Fitting a nanobody to the strands of a plant beta-barrel protein

A protein surface built from beta strands poses a mixed chemical problem. Its exposed backbone calls for hydrogen-bond partners, while its side chains present nonpolar patches with charges close by. Here that surface belongs to a Cephalotus follicularis protein annotated as Retrovirus-related Pol polyprotein from transposon TNT 1-94-like beta-barrel domain-containing protein. Every structure and every effect on binding described here is computed, and none is measured.

Target sequence, possibly a single domain: MFMIELNLALTRRSSWVLDTGCGTNLCNSLQGLRNVRKLGTGDLELRLGDGSRIIAEAVGIYDVTLCNGYVLILDPCYFISNVVRNIISVSYLRNLGLEIRFQDIRCFAYSDNVCVGNGFIDNGLFVLTQPKILSIERSNRKDKEKLN

Starting nanobody: QVQLVESGGGSVQAGGSLRLSCVASGDTSKITAYGWFRQAPGKEREGVAALLTGTGYTYYADSVKGRFTVSLDNAKNTVYLQMNSLKPEDTALYYCAAAKRFGGFISSAEKYSYWGQGTQVTVSA

Folding the sequences together gives this model.
């Protein structure tokens, strides 16, 4: 029970979800974000599909690893420390030439008819399957200190 | 302009171990991926192991999983390949490779821009 709850928390915070309501990629951790540029208050305000507004704290390039060692470059990706889950914009993926196929409770990403990633519905959101990465376990406080 | 120099190759009996080193020099701050590749006589070059510098993600070919470990020492700009439980089929010329921008399969040799000259590994029965 204790380990099950910890695993769920790590999956939800470190998870990448596909979203059609946000036109950009968002991350909640600086780990894996490169070429980071700090943004000032009001430099960029993002409006989510539910009408809520959030302020981007930094911008960079995030390398997301999918199954079988496929590396997806999210350029740009905006850092927002208090976002519960990381977001990949579906429109961004289409602009990269990726095809997203939804089948029942699963989704699949294809590059040139080769499956490069997959996901499933969790609480109404499509969550991408990722390999485990030990360096994901970081506090939000530590990420904000790196920006200073 | 990145230069890669491999070392640590040699001859060993089956079941033995070797540790390969690859020292990166030049403009190394922008490297996002390191890969180890090998080519046996008469075969295509294949990806063996790889590492993303930002996240620490590691990749291994199925043929070496559990036997090989890739690691990076950022302070020395050195990538290692620890090879344990070596088999005769591991005999090959081993190459270190690097890329500054990487998208796609991390095992794909065409995605790497910088290559070393290779170090020979020979495993006898």
């Amino acid at each position: 029970m204790f380990m099950i709850e910890l695993n769920l928390a790590l999956t939800r915070r470190s998870s990448w979800v596909l979203d059609t309501g946000c036109g950009t990629n968002l991350c909640n951790s600086l780990q894996g974000l490169r070429n980071v540029r700090k943004l000032g208050t009001g430099d960029l305000e993002l409006r989510l599909g539910d009408g809520s507004r959030i302020i981007a704290e930094a911008v960079g390039i995030y390398d997301v690893t999918l199954c079988n060692g496929y590396v997806l470059i999210l350029d740009p990706c905006y850092f927002i420390s208090n976002v519960v889950r990381n977001i990949i914009s579906v429109s961004y993926l289409r602009n990269l030439g990726l095809e997203i196929r939804f089948q029942d409770i699963r989704c699949f990403a294809y590059s040139d008819n080769v499956c490069v990633g997959n996901g499933f519905i969790d609480n109404g959101l499509f969550v991408l399957t990722q390999p485990k990465i030990l360096s994901i376990e970081r506090s939000n406080r530590k990420d904000k200190e790196k920006l200073n | 302009q990145v230069q890669l120099v491999e070392s640590g190759g040699g001859s060993v009996q089956a079941g033995g171990s070797l540790r390969l080193s690859c020292v990166a020099s030049g403009d190394t701050s922008k490297i996002t991926a390191y890969g180890w590749f090998r080519q046996a006589p008469g075969k295509e070059r294949e990806g063996v192991a790889a590492l993303l510098t930002g996240t620490g993600y590691t990749y291994y070919a199925d043929s070496v999983k559990g036997r090989f470990t890739v690691s990076l020492d950022n302070a020395k700009n050195t990538v290692y390949l620890q090879m344990n439980s070596l088999k005769p089929e591991d005999t090959a010329l081993y190459y270190c490779a690097a890329a500054k921008r990487f998208g796609g399969f991390i095992s794909s040799a065409e995605k790497y821009s910088y290559w070393g000259q290779g170090t020979q590994v020979t495993v006898s029965a």

Numbering runs sequentially along each chain, without an antibody scheme. Initially, the binder's CDR3 loop lies along target residues Asn68 to Asp75, CDR2 sits near target Thr65, and CDR1 meets target Arg34. Each design alters the binder and is compared with the template, meaning the best design so far.

The first design, p.Tyr57Asn, is predicted to be strongly affinity-reducing. In CDR2, Tyr57 rests against target Thr65, Gly69 and Pro131, whereas the variant cannot be placed reliably on the target. Asparagine is probably too short and polar to replace the broad face of the ring.

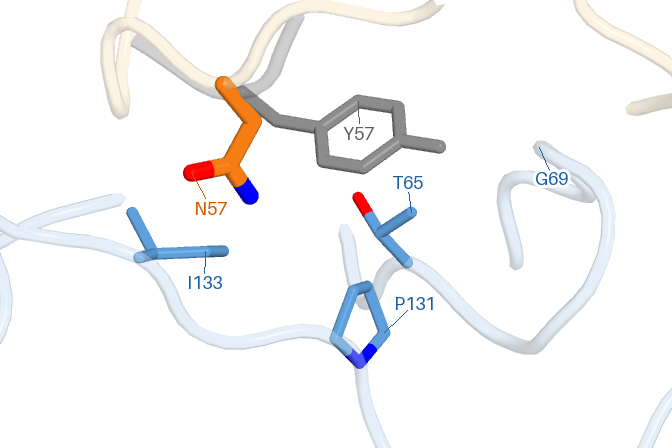
The p.Tyr57Asn change, overlaid on the template's pose near target Thr65, Gly69 and Pro131, with the old side chain gray, the new one orange and target residues blue. These views use one predicted model apiece and draw its polar contacts as dashes; the text counts only contacts that most of the models share.

The p.Tyr57Glu and p.Phe105Arg variant is modelled as a much weaker binder than the template. Phe105, in CDR3, normally nestles among target Asn68, Tyr70, Val114 and Val116. With both rings replaced by charges, no dependable binding arrangement emerges. Burying a charge is costly, although the blame cannot be divided between the changes.

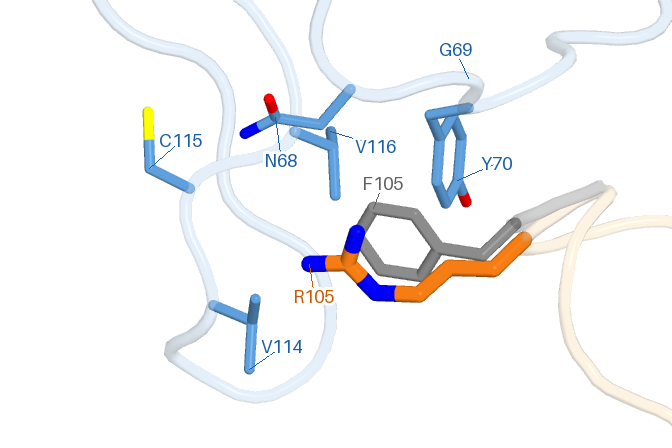
The p.Phe105Arg change, overlaid on the template's pose near target Asn68, Tyr70, Val114 and Val116.

If p.Gly104His and p.Phe105Tyr are made, binding is expected to be far poorer. Gly104 forms a backbone hydrogen bond with target Val71 in the template, but the variant's position is uncertain. Histidine may crowd that close approach, or tyrosine's hydroxyl may sit badly beside the target's valines.

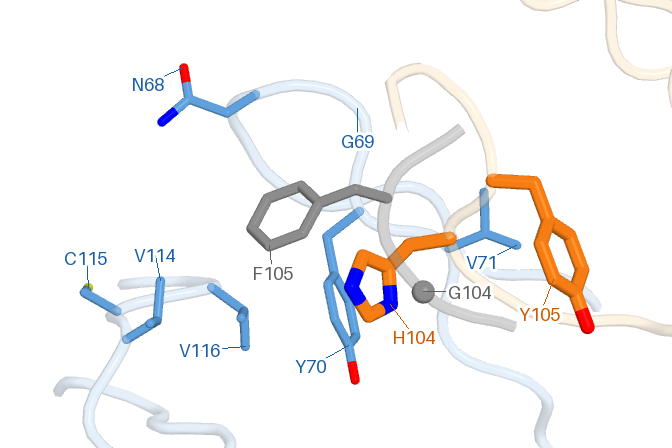
The p.Gly104His and p.Phe105Tyr changes, overlaid on the template's pose near target Tyr70, Val71, Val114 and Val116.

Against the template, p.Gly54Ile with p.Ser108Asp gives stronger predicted binding. In CDR2, Gly54 only grazes target Gly32, whereas isoleucine leans on target Arg34, and binder Leu52 gains contact with target Thr65. Arginine has a hydrocarbon stem that can accommodate a nonpolar neighbour. Binder position 108 has no persistent contact before or after, which points to isoleucine without proving it. Both changes enter the template.

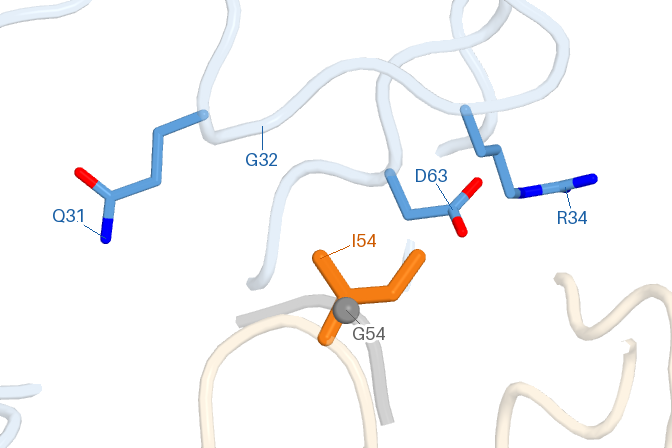
The p.Gly54Ile change near target Gln31, Gly32, Arg34 and Asp63.

In the p.Phe105Leu and p.Ile106Leu variant, the modelled interaction is greatly weakened. Leu105 retains only target Tyr70 of the ring's partners, and binder Leu52 loses target Thr65. Leu106 keeps isoleucine's packing and backbone hydrogen bond with target Gly69 and adds contact with target Val71. Poorer filling at position 105 is therefore the likelier cause.

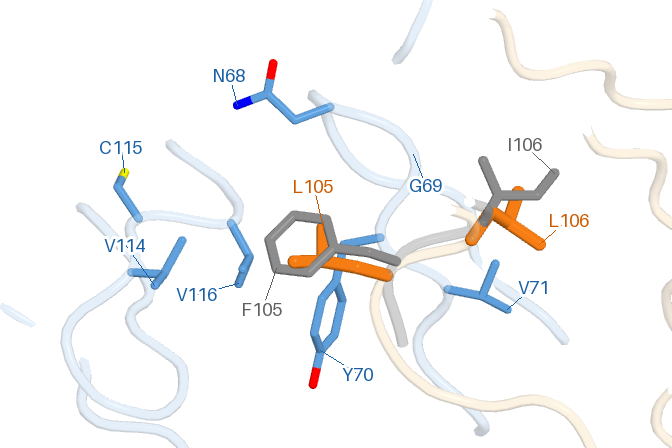
The p.Phe105Leu and p.Ile106Leu changes near target Gly69, Tyr70, Val71, Val114 and Val116.

Taken alone, p.Ile106Val is predicted to be affinity-enhancing. Both side chains lie against target Gly69, and the backbone hydrogen bond persists, so the contacts do not explain the gain. Valine is one carbon smaller but keeps the branching that favors an extended backbone, and it may simply fit more easily. It joins the template.

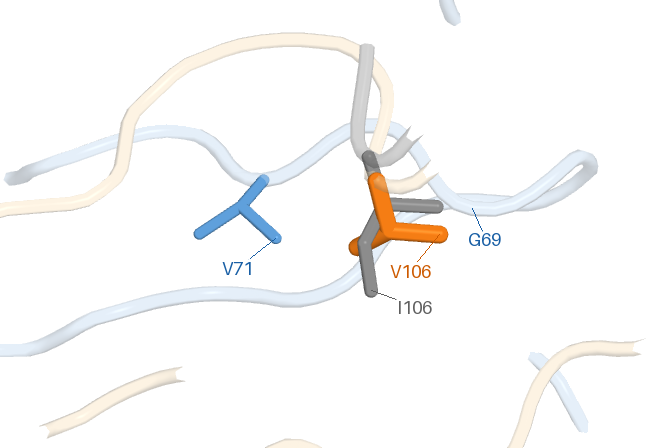
The p.Ile106Val change near target Gly69 and Val71.

The p.Leu52Phe and p.Phe105Trp variant is computed to bind much more weakly than the template. Phe52 keeps target Val71 but loses Thr65. Trp105 retains target Asn68, Tyr70 and Val116 while trading Val114 for Gly69, which binder Tyr57 stops touching. The larger side chains seem to disturb the fit, though either could be responsible.

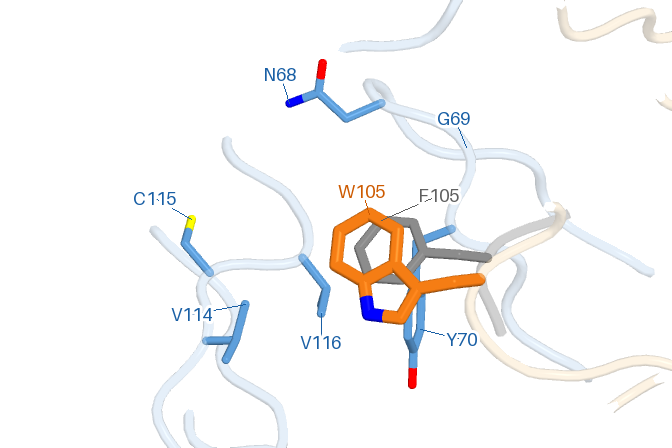
The p.Phe105Trp change near target Asn68, Gly69, Tyr70, Val114 and Val116.

With p.Val106Thr, predicted binding is far poorer. Valine packs and makes its backbone bond at target Gly69, whereas the threonine variant has no trustworthy placement. The two have nearly the same shape, which suggests that a hydroxyl is unwelcome where a methyl group sat.

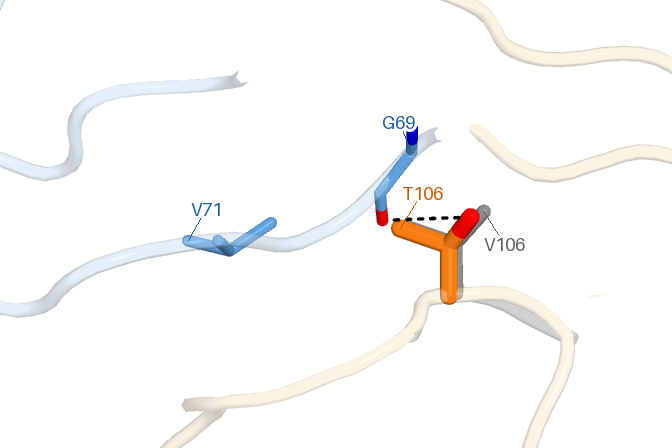
The p.Val106Thr change near target Gly69 and Val71.

Compared with the template, p.Gly104Met gives much weaker predicted binding. Gly104 bonds to the backbone of target Val71, but with methionine the complex cannot be modelled convincingly. As with histidine earlier, a side chain may lack room here, or the loop may need a bend that glycine adopts most readily.

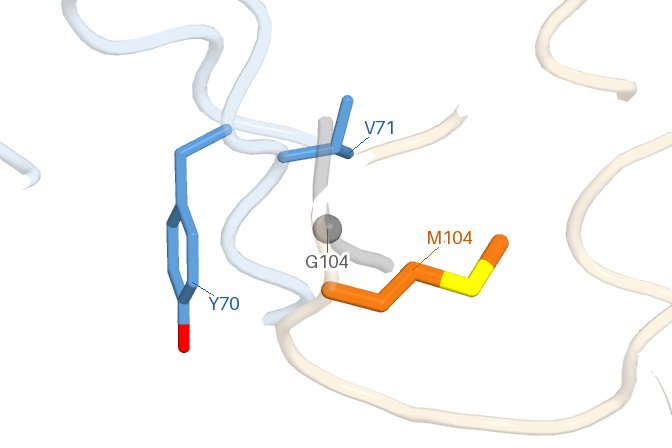
The p.Gly104Met change near target Tyr70 and Val71.

In the p.Phe102Tyr variant, the computed interaction is sharply weakened. Either ring at this CDR3 position rests on target Val71, so the contacts leave the loss unexplained. The added hydroxyl might give up water without finding another partner.

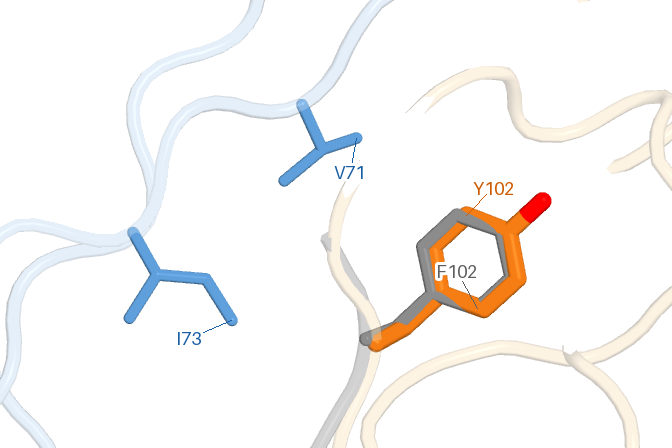
The p.Phe102Tyr change near target Val71 and Ile73.

The pair p.Ile54Leu and p.Gly56Leu is predicted to be affinity-reducing. In this template Ile54 touches target Gly32 and Arg34, while leucine keeps only Gly32. Neither residue at binder position 56 makes lasting contact. Leucine's different branching may cost it the arginine, but replacing Gly56 could also strain CDR2.

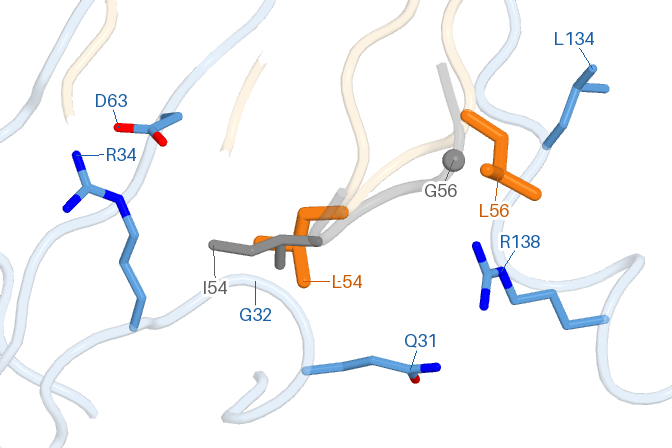
The p.Ile54Leu and p.Gly56Leu changes near target Gln31, Gly32, Arg34 and Asp63.

The p.Ile54Arg and p.Gly56Pro variant is expected to be a far weaker binder than the template. Where Ile54 met target Gly32 and Arg34, there is now no reliable picture of the interface. The new arginine could repel target Arg34, and proline could distort the loop even from a position without steady target contact.

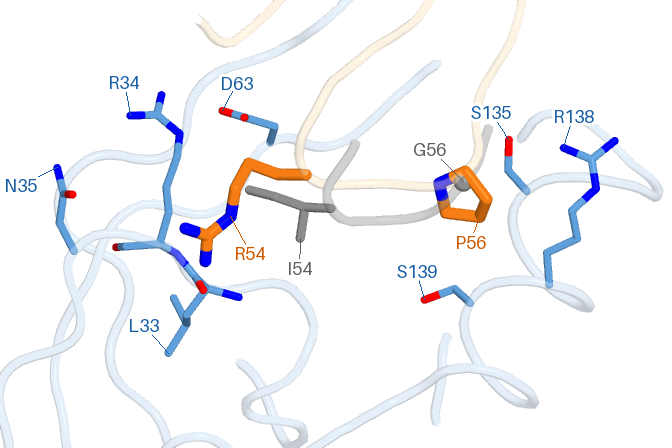
The p.Ile54Arg and p.Gly56Pro changes near target Arg34, Asp63 and Arg138.

If p.Phe105Lys is made, modelled binding is much poorer. Lysine merely brushes target Gly69 and Tyr70, giving up the ring's contacts with target Asn68, Val114 and Val116. This change comes alone, so the loss belongs to position 105, where a flexible, charged chain appears ill suited to a largely nonpolar patch.

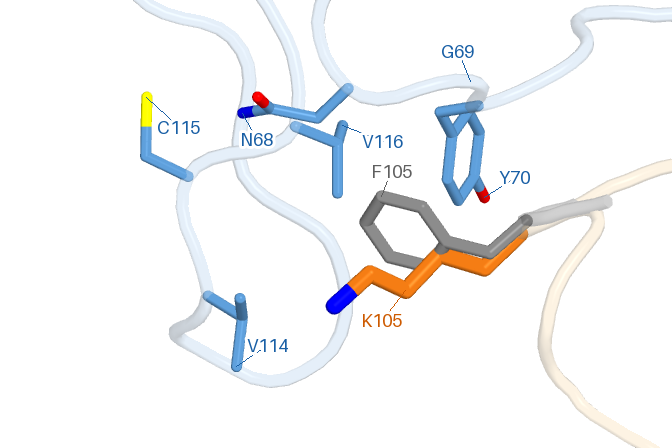
The p.Phe105Lys change near target Asn68, Gly69, Tyr70, Val114 and Val116.

Set against the template, p.Thr55Ser gives stronger predicted binding. In CDR2, Thr55 has no consistent target contact, while serine lightly touches target Thr65 and Ile133. Such faint contacts explain little, but removing a methyl group may let the loop settle closer. Serine is carried into the template.

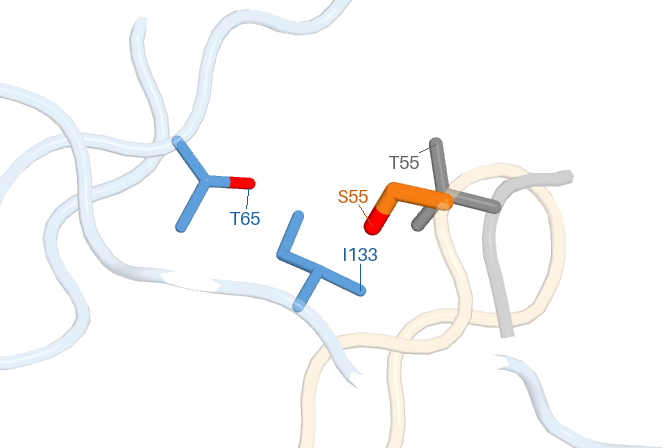
The p.Thr55Ser change near target Thr65 and Ile133.

In the p.Ile54Gly variant, the predicted interaction is greatly weakened. Restoring glycine removes the packing against target Arg34 and leaves only glancing contact with target Gln31 and Gly32. Because Asp108 stays in place, this reversal shows that Ile54 contributes in its own right.

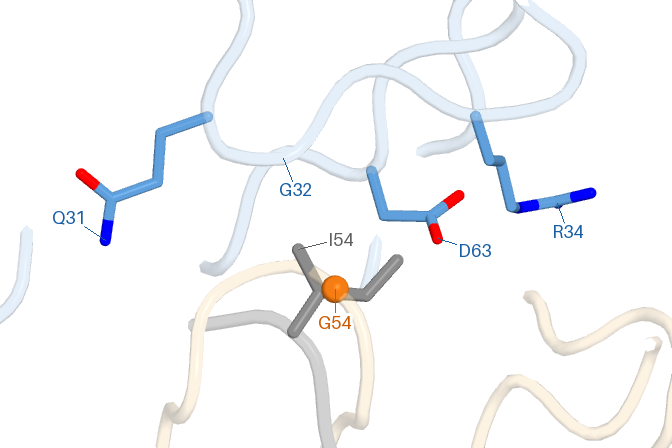
The p.Ile54Gly change near target Gln31, Gly32, Arg34 and Asp63.

The change p.Gly103Ser is predicted to be affinity-reducing. Gly103, in CDR3, skims target Val71 and Ile73, whereas serine presses on Ile73 alone. Closer contact need not help: the hydroxyl faces a nonpolar side chain, and the loop may miss glycine's flexibility.

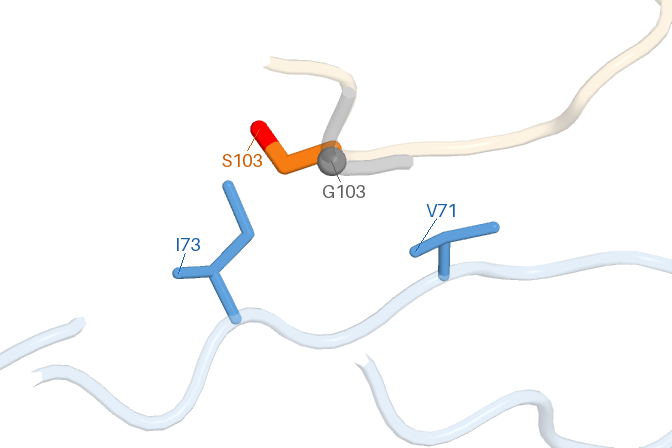
The p.Gly103Ser change near target Val71 and Ile73.

The best design overall carries p.Gly54Ile, p.Thr55Ser, p.Ile106Val and p.Ser108Asp. It is predicted to bind far better than the starting nanobody, and its interface is modelled with confidence.

Final nanobody: QVQLVESGGGSVQAGGSLRLSCVASGDTSKITAYGWFRQAPGKEREGVAALLTISGYTYYADSVKGRFTVSLDNAKNTVYLQMNSLKPEDTALYYCAAAKRFGGFVSDAEKYSYWGQGTQVTVSA

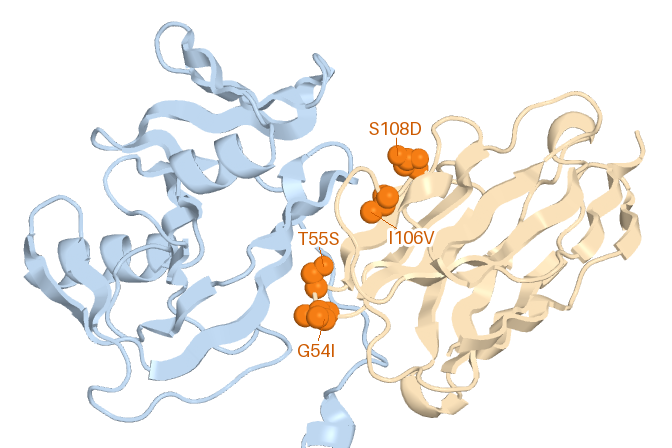
The whole final complex, with the target pale blue, the binder pale orange and side chains that differ from the start shown as orange spheres.

For this target, the predictions favor a CDR3 whose backbone bonds to the exposed strand, through binder Gly104 to target Val71 and binder Val106 to target Gly69. They prefer glycine at binder positions 103 and 104 and a compact, nonpolar side chain at 106. Binder Phe102 covers target Val71, and Phe105 fills the patch formed by target Asn68, Tyr70, Val114 and Val116. Binder Arg101 lies against target Ile73 and forms a salt bridge with Asp75 despite the nearby like charge of Arg34, while binder Thr32 touches that arginine. Neither binder position is tested here.

In CDR2, the predictions favor branched, nonpolar Ile54 against target Arg34, a small serine at 55, and Leu52 across target Thr65 and Val71. They also favor aromatic Tyr57, which in the final model contacts target Thr65, Gly69, Pro131 and Ile133 and hydrogen-bonds to the Gly69 backbone. Binder Asp108 has no demonstrated role. The modelled outcomes argue against charges in place of the aromatic rings, extra hydroxyls at binder positions 102, 103 and 106, and bulk at 104, and no design that replaces Phe105 comes close to its template.